Fitting a minibinder to a helical patch on a pterin synthase

How does a small protein grip a surface that is partly oily and partly charged? This site on 6-carboxy-5,6,7,8-tetrahydropterin synthase from Planctomycetota is mostly helical, with alanines and leucines lying among acidic side chains and an arginine. Covering nonpolar surface is generally favorable, but any polar group that loses its water along the way needs a new partner.

Target sequence: MFTITVQSTFSAAHALSIAGQKETLHGHDFVTTVEIQGDRLDQDGLVCDFHTAKAALEAILDEFNNSNLNEIGPFNQPAGGINPTAENIAKYIYSEMHSRLDAALEPHAKVTAVSVTESPGCATTYRP

The starting design is a 64-residue minibinder: MSLQRIFIRLFAIANTPRKEKRAIKIFKKLLKKGSPEQKKYIKKMLKRFLKMVRRQERKRKRAQ

Folding the sequences together gives this model.
Amino acid sequence: MFTITVQSTFSAAHALSIAGQKETLHGHDFVTTVEIQGDRLDQDGLVCDFHTAKAALEAILDEFNNSNLNEIGPFNQPAGGINPTAENIAKYIYSEMHSRLDAALEPHAKVTAVSVTESPGCATTYRP
Amino acid sequence: MSLQRIFIRLFAIANTPRKEKRAIKIFKKLLKKGSPEQKKYIKKMLKRFLKMVRRQERKRKRAQ
Repeated sequence: MFTITVQSTFSAAHALSIAGQKETLHGHDFVTTVEIQGDRLDQDGLVCDFHTAKAALEAILDEFNNSNLNEIGPFNQPAGGINPTAENIAKYIYSEMHSRLDAALEPHAKVTAVSVTESPGCATTYRP
Repeated sequence: MSLQRIFIRLFAIANTPRKEKRAIKIFKKLLKKGSPEQKKYIKKMLKRFLKMVRRQERKRKRAQ
């Protein structure tokens, strides 16, 4: 079993609603790591080309970069939008990576985890 | 570059209607030139690619 990882950063602001209280809007440099696992290597000895996997991640993160997450989907619902927590961000990025890559990687490999680091030492990992 | 790598890249980067249309043109060109065995694989991947495109279109409509 081989695991490859690709990592990229996006800068965004968010205001979480916690215990009925909405925080003041604040920003982070979110570090996102994607794990892809496979048992078999292709003819060049790869699970997945790093540049291609990173390009997929960067295309997704570009939607969030330099934005207020509360104003963009899936977080932007006036009456009950999804709270833009690191957990929900990680789950959304997983869904997008899975939709893009797993259809092309199966049966040899798949996206297995997405980690979002909100600040040093504070990270959430989504494993479906 | 192998067909598998071409397709992984097309799936990875096609995040706008313009890029999606460009990718479909590449699938169709490959389909015309492939061996019978390659054509079977290309058709399978094009079907999966079109399913992804329809998902992305639905997401864009909700965001509007």

All structures and binding effects described here are computed predictions, and none is an experimental finding.

At the start, the binder's first helix lays Ile8, Phe11 and Ala12 against the target, while its Arg5 and Arg9 pair with target aspartates. The binder's third helix contributes Arg48, Met52, Arg55 and Lys59. Each step makes one mutation in the parent, meaning the best design so far, and is judged against it.

Step 1. How does predicted affinity change with threonine in place of Asn15?

Prediction: Affinity holds about steady. Asn15, in a binder loop, rests against the target's Ala59, whereas threonine only grazes that residue and the target's Arg100. The closer contact seems to be worth little, and the parent keeps asparagine.

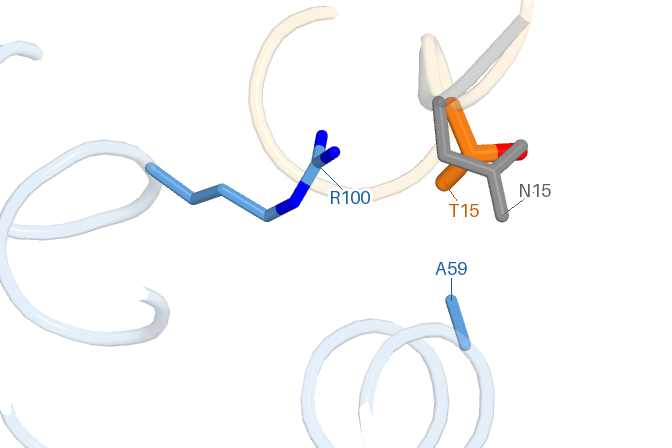
Threonine (orange) in place of the binder's Asn15 (gray), with target residues Ala59 and Arg100 in blue. Here and below, any dashes link polar atoms that lie close in one sampled model; the text counts only contacts that most of the models share.

Step 2. Is binding tighter, looser or the same with arginine in place of Met45?

Prediction: Much looser. Met45, on the binder's third helix, lightly brushes the target's Ala103 and Ala104. With arginine, the binder cannot be placed reliably, so there are no new contacts to inspect. A charge may be unwelcome beside these nonpolar residues. Methionine stays.

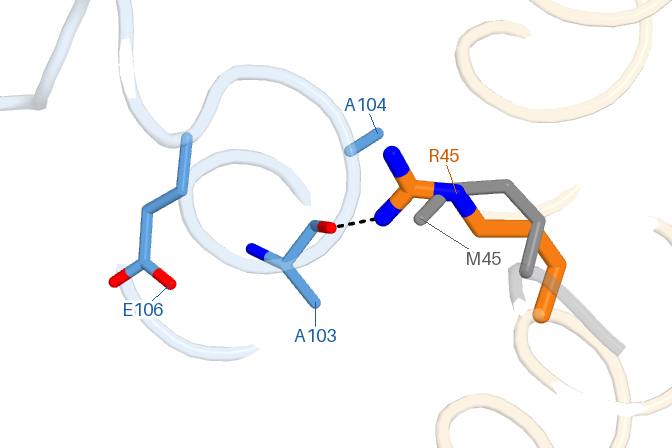
Arginine in place of the binder's Met45, with target residues Ala103, Ala104 and Glu106.

Step 3. What does leucine in place of Ile8 do to recognition of the target?

Prediction: Recognition looks essentially the same. Ile8, on the binder's first helix, sits against the target's Ala104 and Leu105. Leucine keeps both and also reaches the target's Thr52 and Leu101. Hydrogen bonds appear from binder Gln4 to the backbone of target Ala104, and between the backbone of binder Ala12 and target Arg100. The added contacts bring no clear benefit, so isoleucine remains.

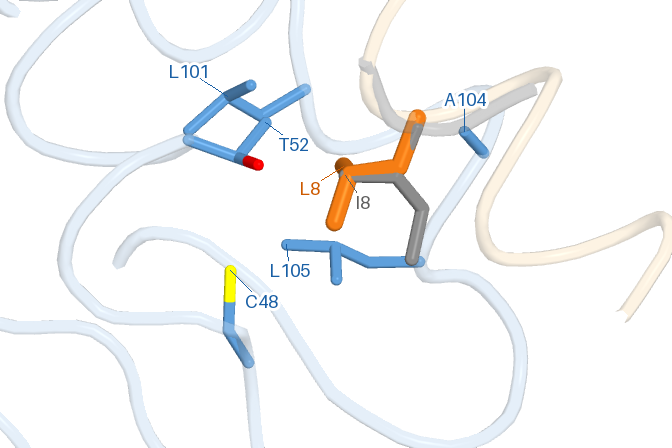
Leucine in place of the binder's Ile8, with target residues Thr52, Leu101, Ala104 and Leu105.

Step 4. What happens to predicted affinity with arginine in place of Gln4?

Prediction: Affinity rises sharply. Gln4, on the binder's first helix, only skims the target's Ala104 and His108. The longer arginine donates a hydrogen bond to the backbone of the target's Leu105, plausibly anchoring this end of the helix. This design becomes the parent.

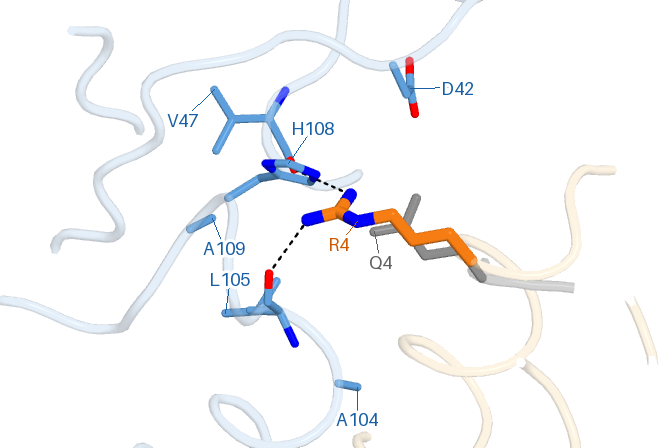
Arginine in place of the binder's Gln4, with target residues Ala104, Leu105 and His108.

Step 5. Tighter, looser or the same: what is the verdict on phenylalanine in place of Met52?

Prediction: Tighter. On the binder's third helix, Met52 leans on the target's Arg100. Phenylalanine covers both that residue and neighboring Ser99, and binder Ala12 regains a contact with target Thr52 seen in the starting design. A flat, rigid ring may fit this surface better than a flexible chain. The mutation is carried forward.

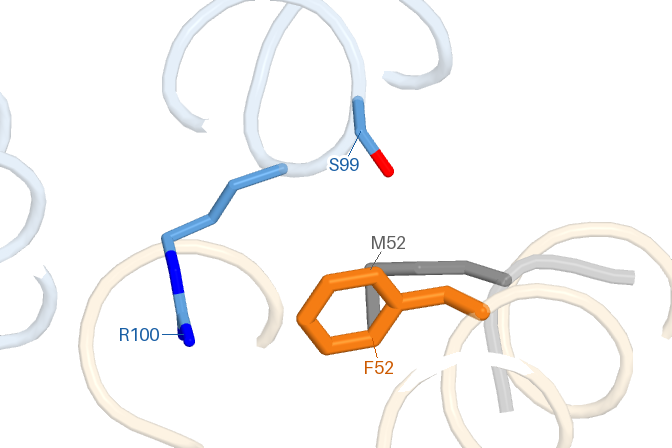
Phenylalanine in place of the binder's Met52, with target residues Ser99 and Arg100.

Step 6. How well does the binder recognize the target with arginine in place of Ala12?

Prediction: Recognition suffers badly. In the binder's first helix, Ala12 nestles against the target's Thr52 and Ala56, and its backbone hydrogen-bonds to the target's Arg100. Arginine yields no dependable model of the complex, probably because a space suited to a methyl group cannot hold it. The parent stands.

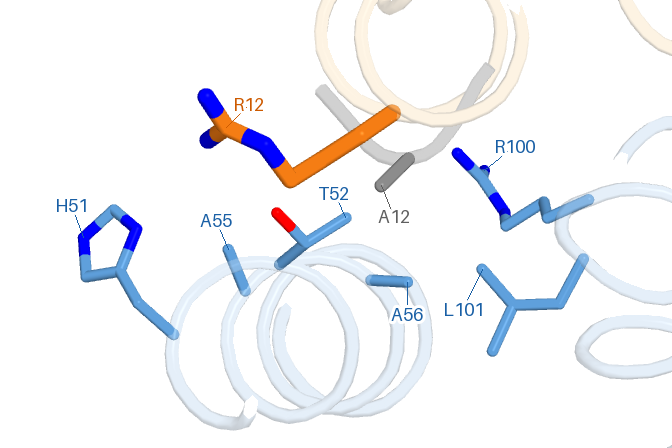
Arginine in place of the binder's Ala12, with target residues Thr52, Ala56 and Arg100.

Step 7. How does predicted affinity respond to glutamine in place of Met45?

Prediction: Affinity falls steeply. Methionine lies just within reach of the target's Ala103 and Ala104, and with glutamine the binder's placement becomes uncertain. Glutamine is neutral and similar in size, so polarity is the likelier problem it shares with arginine, whether at the interface or within the binder's own fold. Methionine is retained.

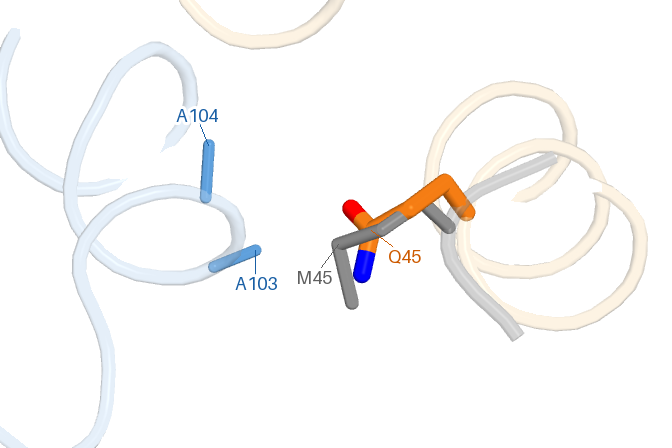
Glutamine in place of the binder's Met45, with target residues Ala103 and Ala104.

Step 8. Does glutamine in place of Arg9 make binding tighter, looser or no different?

Prediction: About the same. Arg9, on the binder's first helix, began with a salt bridge to the target's Asp49, but in this parent it merely grazes the target's Thr52. Glutamine settles more closely against that threonine without a clear gain, and the parent is unchanged.

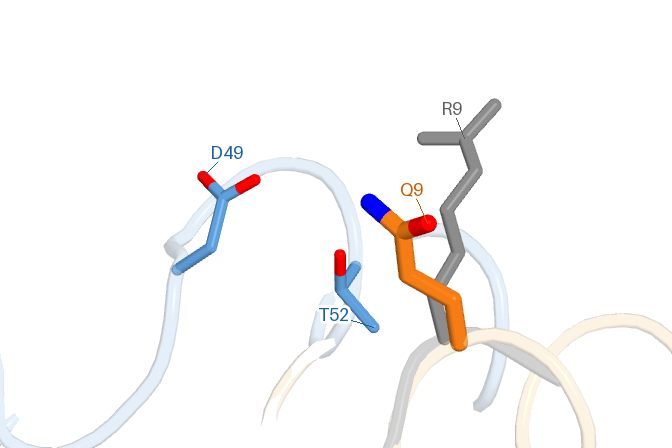
Glutamine in place of the binder's Arg9, with target residues Asp49 and Thr52.

Step 9. How is recognition affected by alanine in place of Arg48?

Prediction: Recognition improves. Arg48, on the binder's third helix, lies against the target's Ala103 and hydrogen-bonds to its backbone. Alanine gives up the bond and most of the contact, but binder Met45 now sits snugly against target Ala103 and Ala104. That nonpolar fit may be worth more than what is lost. The new parent carries Ala48.

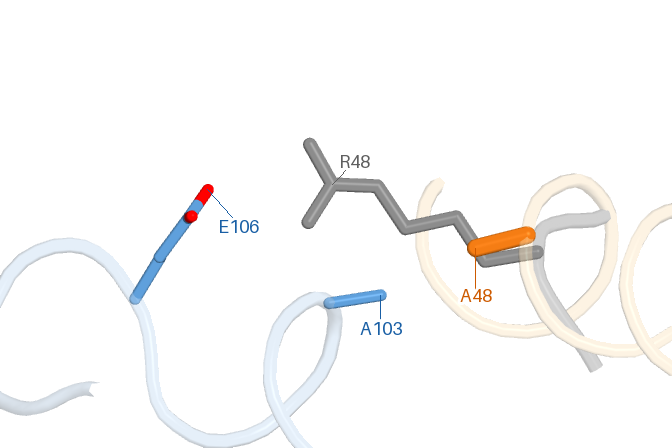
Alanine in place of the binder's Arg48, with target residues Ala103 and Glu106.

Step 10. Where does predicted affinity go with tryptophan in place of Arg4?

Prediction: Affinity drops a long way. Tryptophan meets the target's Asp42 and hydrogen-bonds to the target backbone at Ala104, where arginine bonds at Leu105. Binder Ile8 also picks up target Thr52. These additions apparently cannot replace arginine's bond or its charge, so arginine stays.

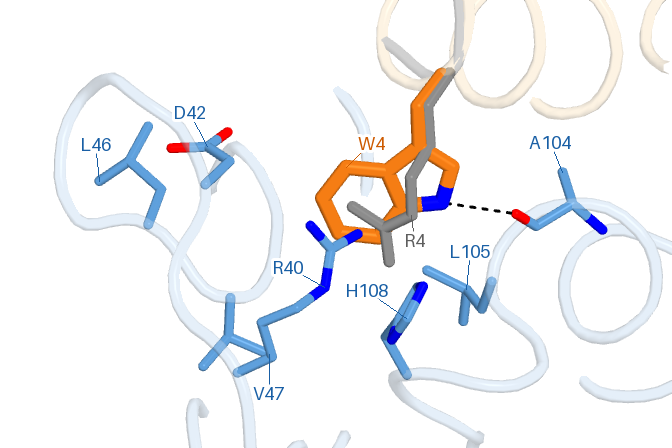
Tryptophan in place of the binder's Arg4, with target residues Asp42, Ala104 and Leu105.

Step 11. With glutamate in place of Phe11, is binding tighter, looser or the same?

Prediction: Far looser. Phe11, on the binder's first helix, covers the target's Arg100 and Ala104, and its backbone hydrogen-bonds to that arginine. Glutamate might in principle form a salt bridge there, yet no reliable bound arrangement emerges. Losing the broad nonpolar ring is a likely cause, and the mutation is dropped.

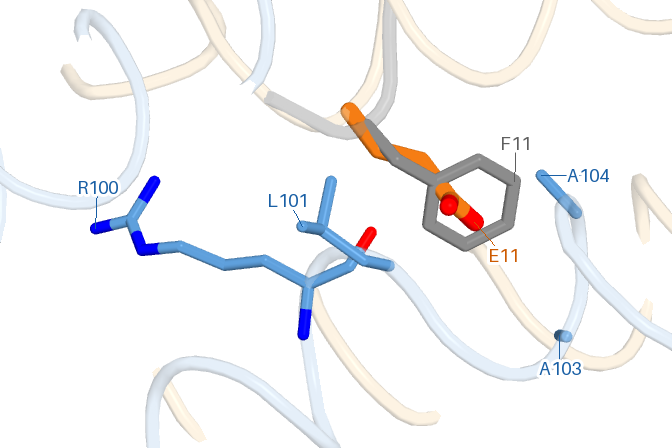
Glutamate in place of the binder's Phe11, with target residues Arg100, Leu101, Ala103 and Ala104.

Step 12. What does tyrosine in place of Phe52 mean for recognition?

Prediction: Recognition suffers. Tyrosine keeps the ring's contacts with the target's Ser99 and Arg100 and adds a hydrogen bond to the latter. However, the backbones of binder Phe11 and Ala14 lose their bonds to that same arginine. The new hydroxyl seems to compete for an already well-paired partner. Phenylalanine remains.

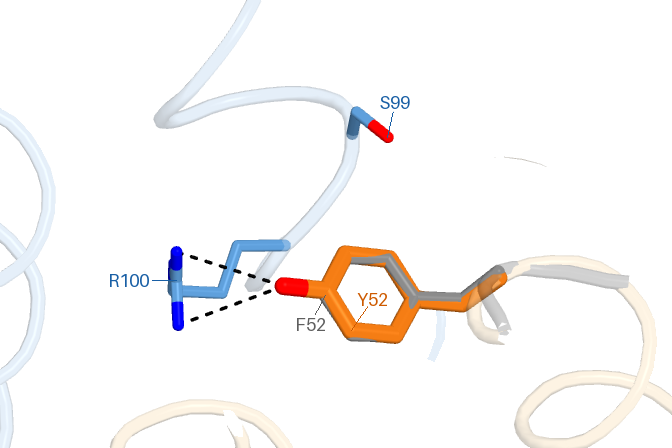
Tyrosine in place of the binder's Phe52, with target residues Ser99 and Arg100.

Step 13. What is the effect on predicted affinity of asparagine in place of Arg9?

Prediction: Affinity hardly moves. Both side chains make only glancing contact with the target's Thr52. Together with the glutamine result, this suggests that neither length nor positive charge matters much here. The parent keeps arginine.

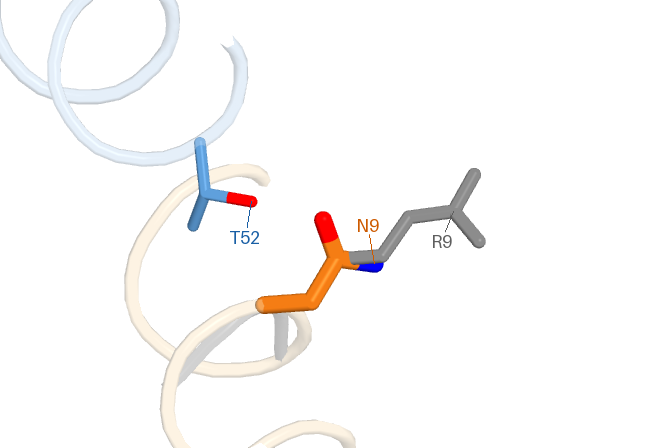
Asparagine in place of the binder's Arg9, with target residue Thr52.

Step 14. Does glycine in place of Ala12 tighten binding, loosen it or leave it alone?

Prediction: Binding loosens. Alanine's close fit against the target's Thr52 and Ala56 gives way to faint contacts, and binder Met45 slips off target Ala104. Glycine probably leaves a gap, and may also make the helix less stable. Alanine, which has now outdone a larger and a smaller residue, stays.

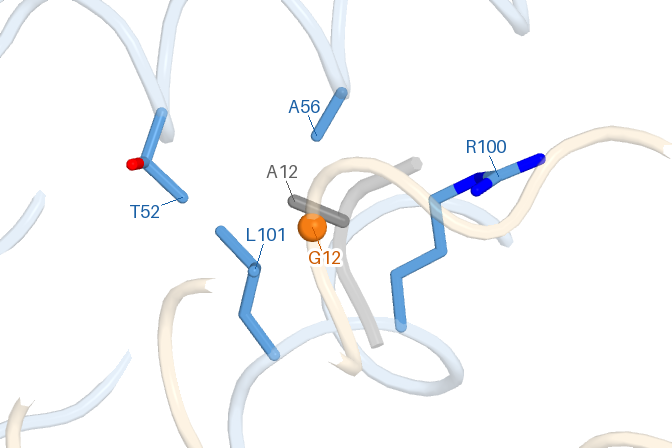
Glycine in place of the binder's Ala12, with target residues Thr52, Ala56, Arg100 and Leu101.

Step 15. How does recognition fare with isoleucine in place of Arg4?

Prediction: Recognition is much poorer. Isoleucine's side chain cannot make arginine's hydrogen bond to the target's Leu105 backbone and scarcely reaches neighboring Ala104. Binder Ala12 also loses its fit against target Thr52. A short nonpolar group seems ill suited here, and the parent stands.

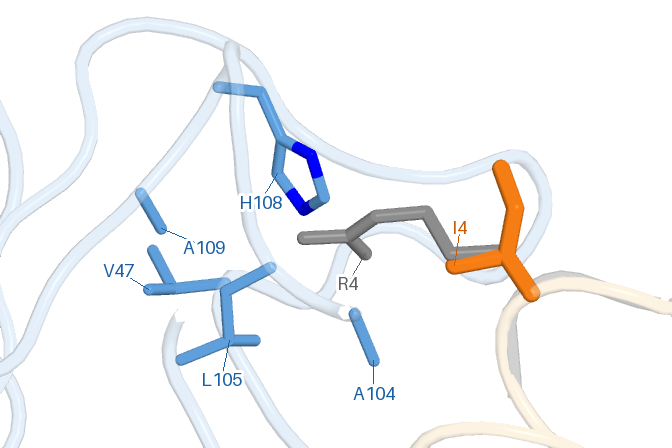
Isoleucine in place of the binder's Arg4, with target residues Ala104, Leu105 and His108.

Step 16. How does predicted affinity change with histidine in place of Arg4?

Prediction: Affinity falls sharply. Histidine hydrogen-bonds to the target's Ala104 backbone and His108, and rests against the latter. The bond to target Leu105 is gone, as is the salt bridge from binder Arg5 to target Asp42. As with tryptophan, bonding one residue along the target backbone appears to be no substitute. Arginine is kept.

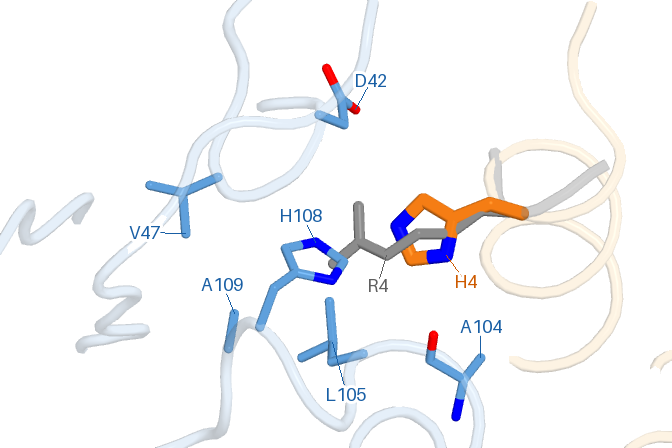
Histidine in place of the binder's Arg4, with target residues Asp42, Ala104, Leu105 and His108.

Step 17. Is binding tighter, looser or unchanged with valine in place of Phe11?

Prediction: Much looser. Phenylalanine spans the target's Arg100 and Ala104, while valine leaves the binder without a trustworthy position. Since valine and glutamate both fare poorly, being nonpolar is apparently not enough, and the ring's size or shape probably matters. Phenylalanine stays.

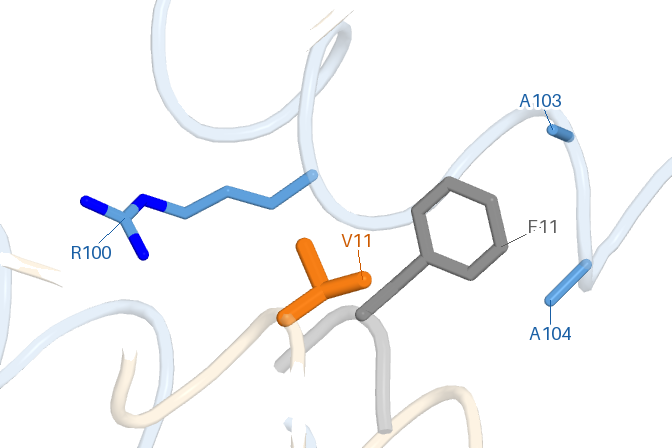
Valine in place of the binder's Phe11, with target residues Arg100, Ala103 and Ala104.

Step 18. What happens to recognition with aspartate in place of Asn15?

Prediction: Recognition looks much the same. Asparagine's contact with the target's Ala59 becomes a light touch on that residue and the target's Arg100, and the new negative charge forms no salt bridge. This loop position again seems tolerant, and the parent is unchanged.

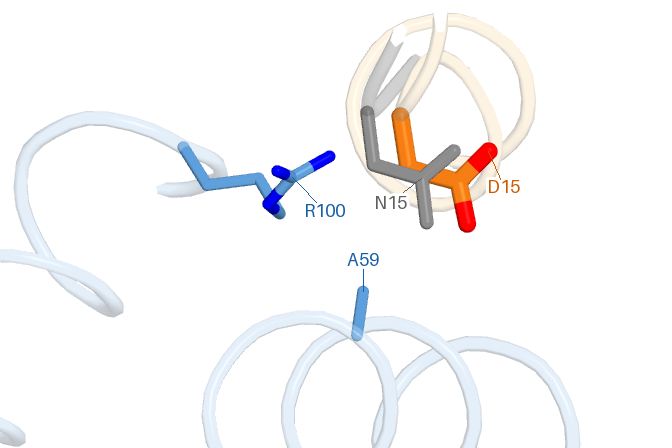
Aspartate in place of the binder's Asn15, with target residues Ala59 and Arg100.

The best design overall has arginine in place of Gln4, phenylalanine in place of Met52 and alanine in place of Arg48. It is predicted to bind far better than the starting design, and its interface is modelled with confidence.

Final sequence: MSLRRIFIRLFAIANTPRKEKRAIKIFKKLLKKGSPEQKKYIKKMLKAFLKFVRRQERKRKRAQ

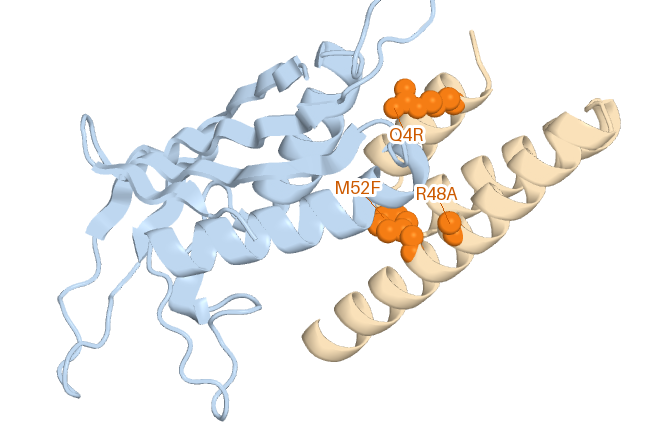
The final complex, with the target in pale blue, the binder in pale orange and the side chains that differ from the start as orange spheres.

So what does this target want? On the binder's first helix, the predictions favor arginine at position 4, reaching the target's Leu105 backbone, a broad phenylalanine ring at 11 and a compact alanine at 12. Either isoleucine or leucine serves at 8. On the third helix, they favor methionine at 45 against the target's Ala103 and Ala104, a small alanine at 48, and phenylalanine at 52 over the target's Ser99 and Arg100. That arginine also bonds to the binder's backbone at positions 11, 12 and 14.

Salt bridges surround this center, joining binder Arg5 to target Asp42 and Asp44, binder Arg55 to target Glu96, and binder Lys59 to target Glu63 and Glu96, although no step mutates those residues. Binder positions 9 and 15 tolerate the polar replacements tried. The predictions argue against exchanging arginine at 4, losing the ring at 11, using arginine or glycine at 12, putting a polar side chain at 45, or adding a hydroxyl to the ring at 52.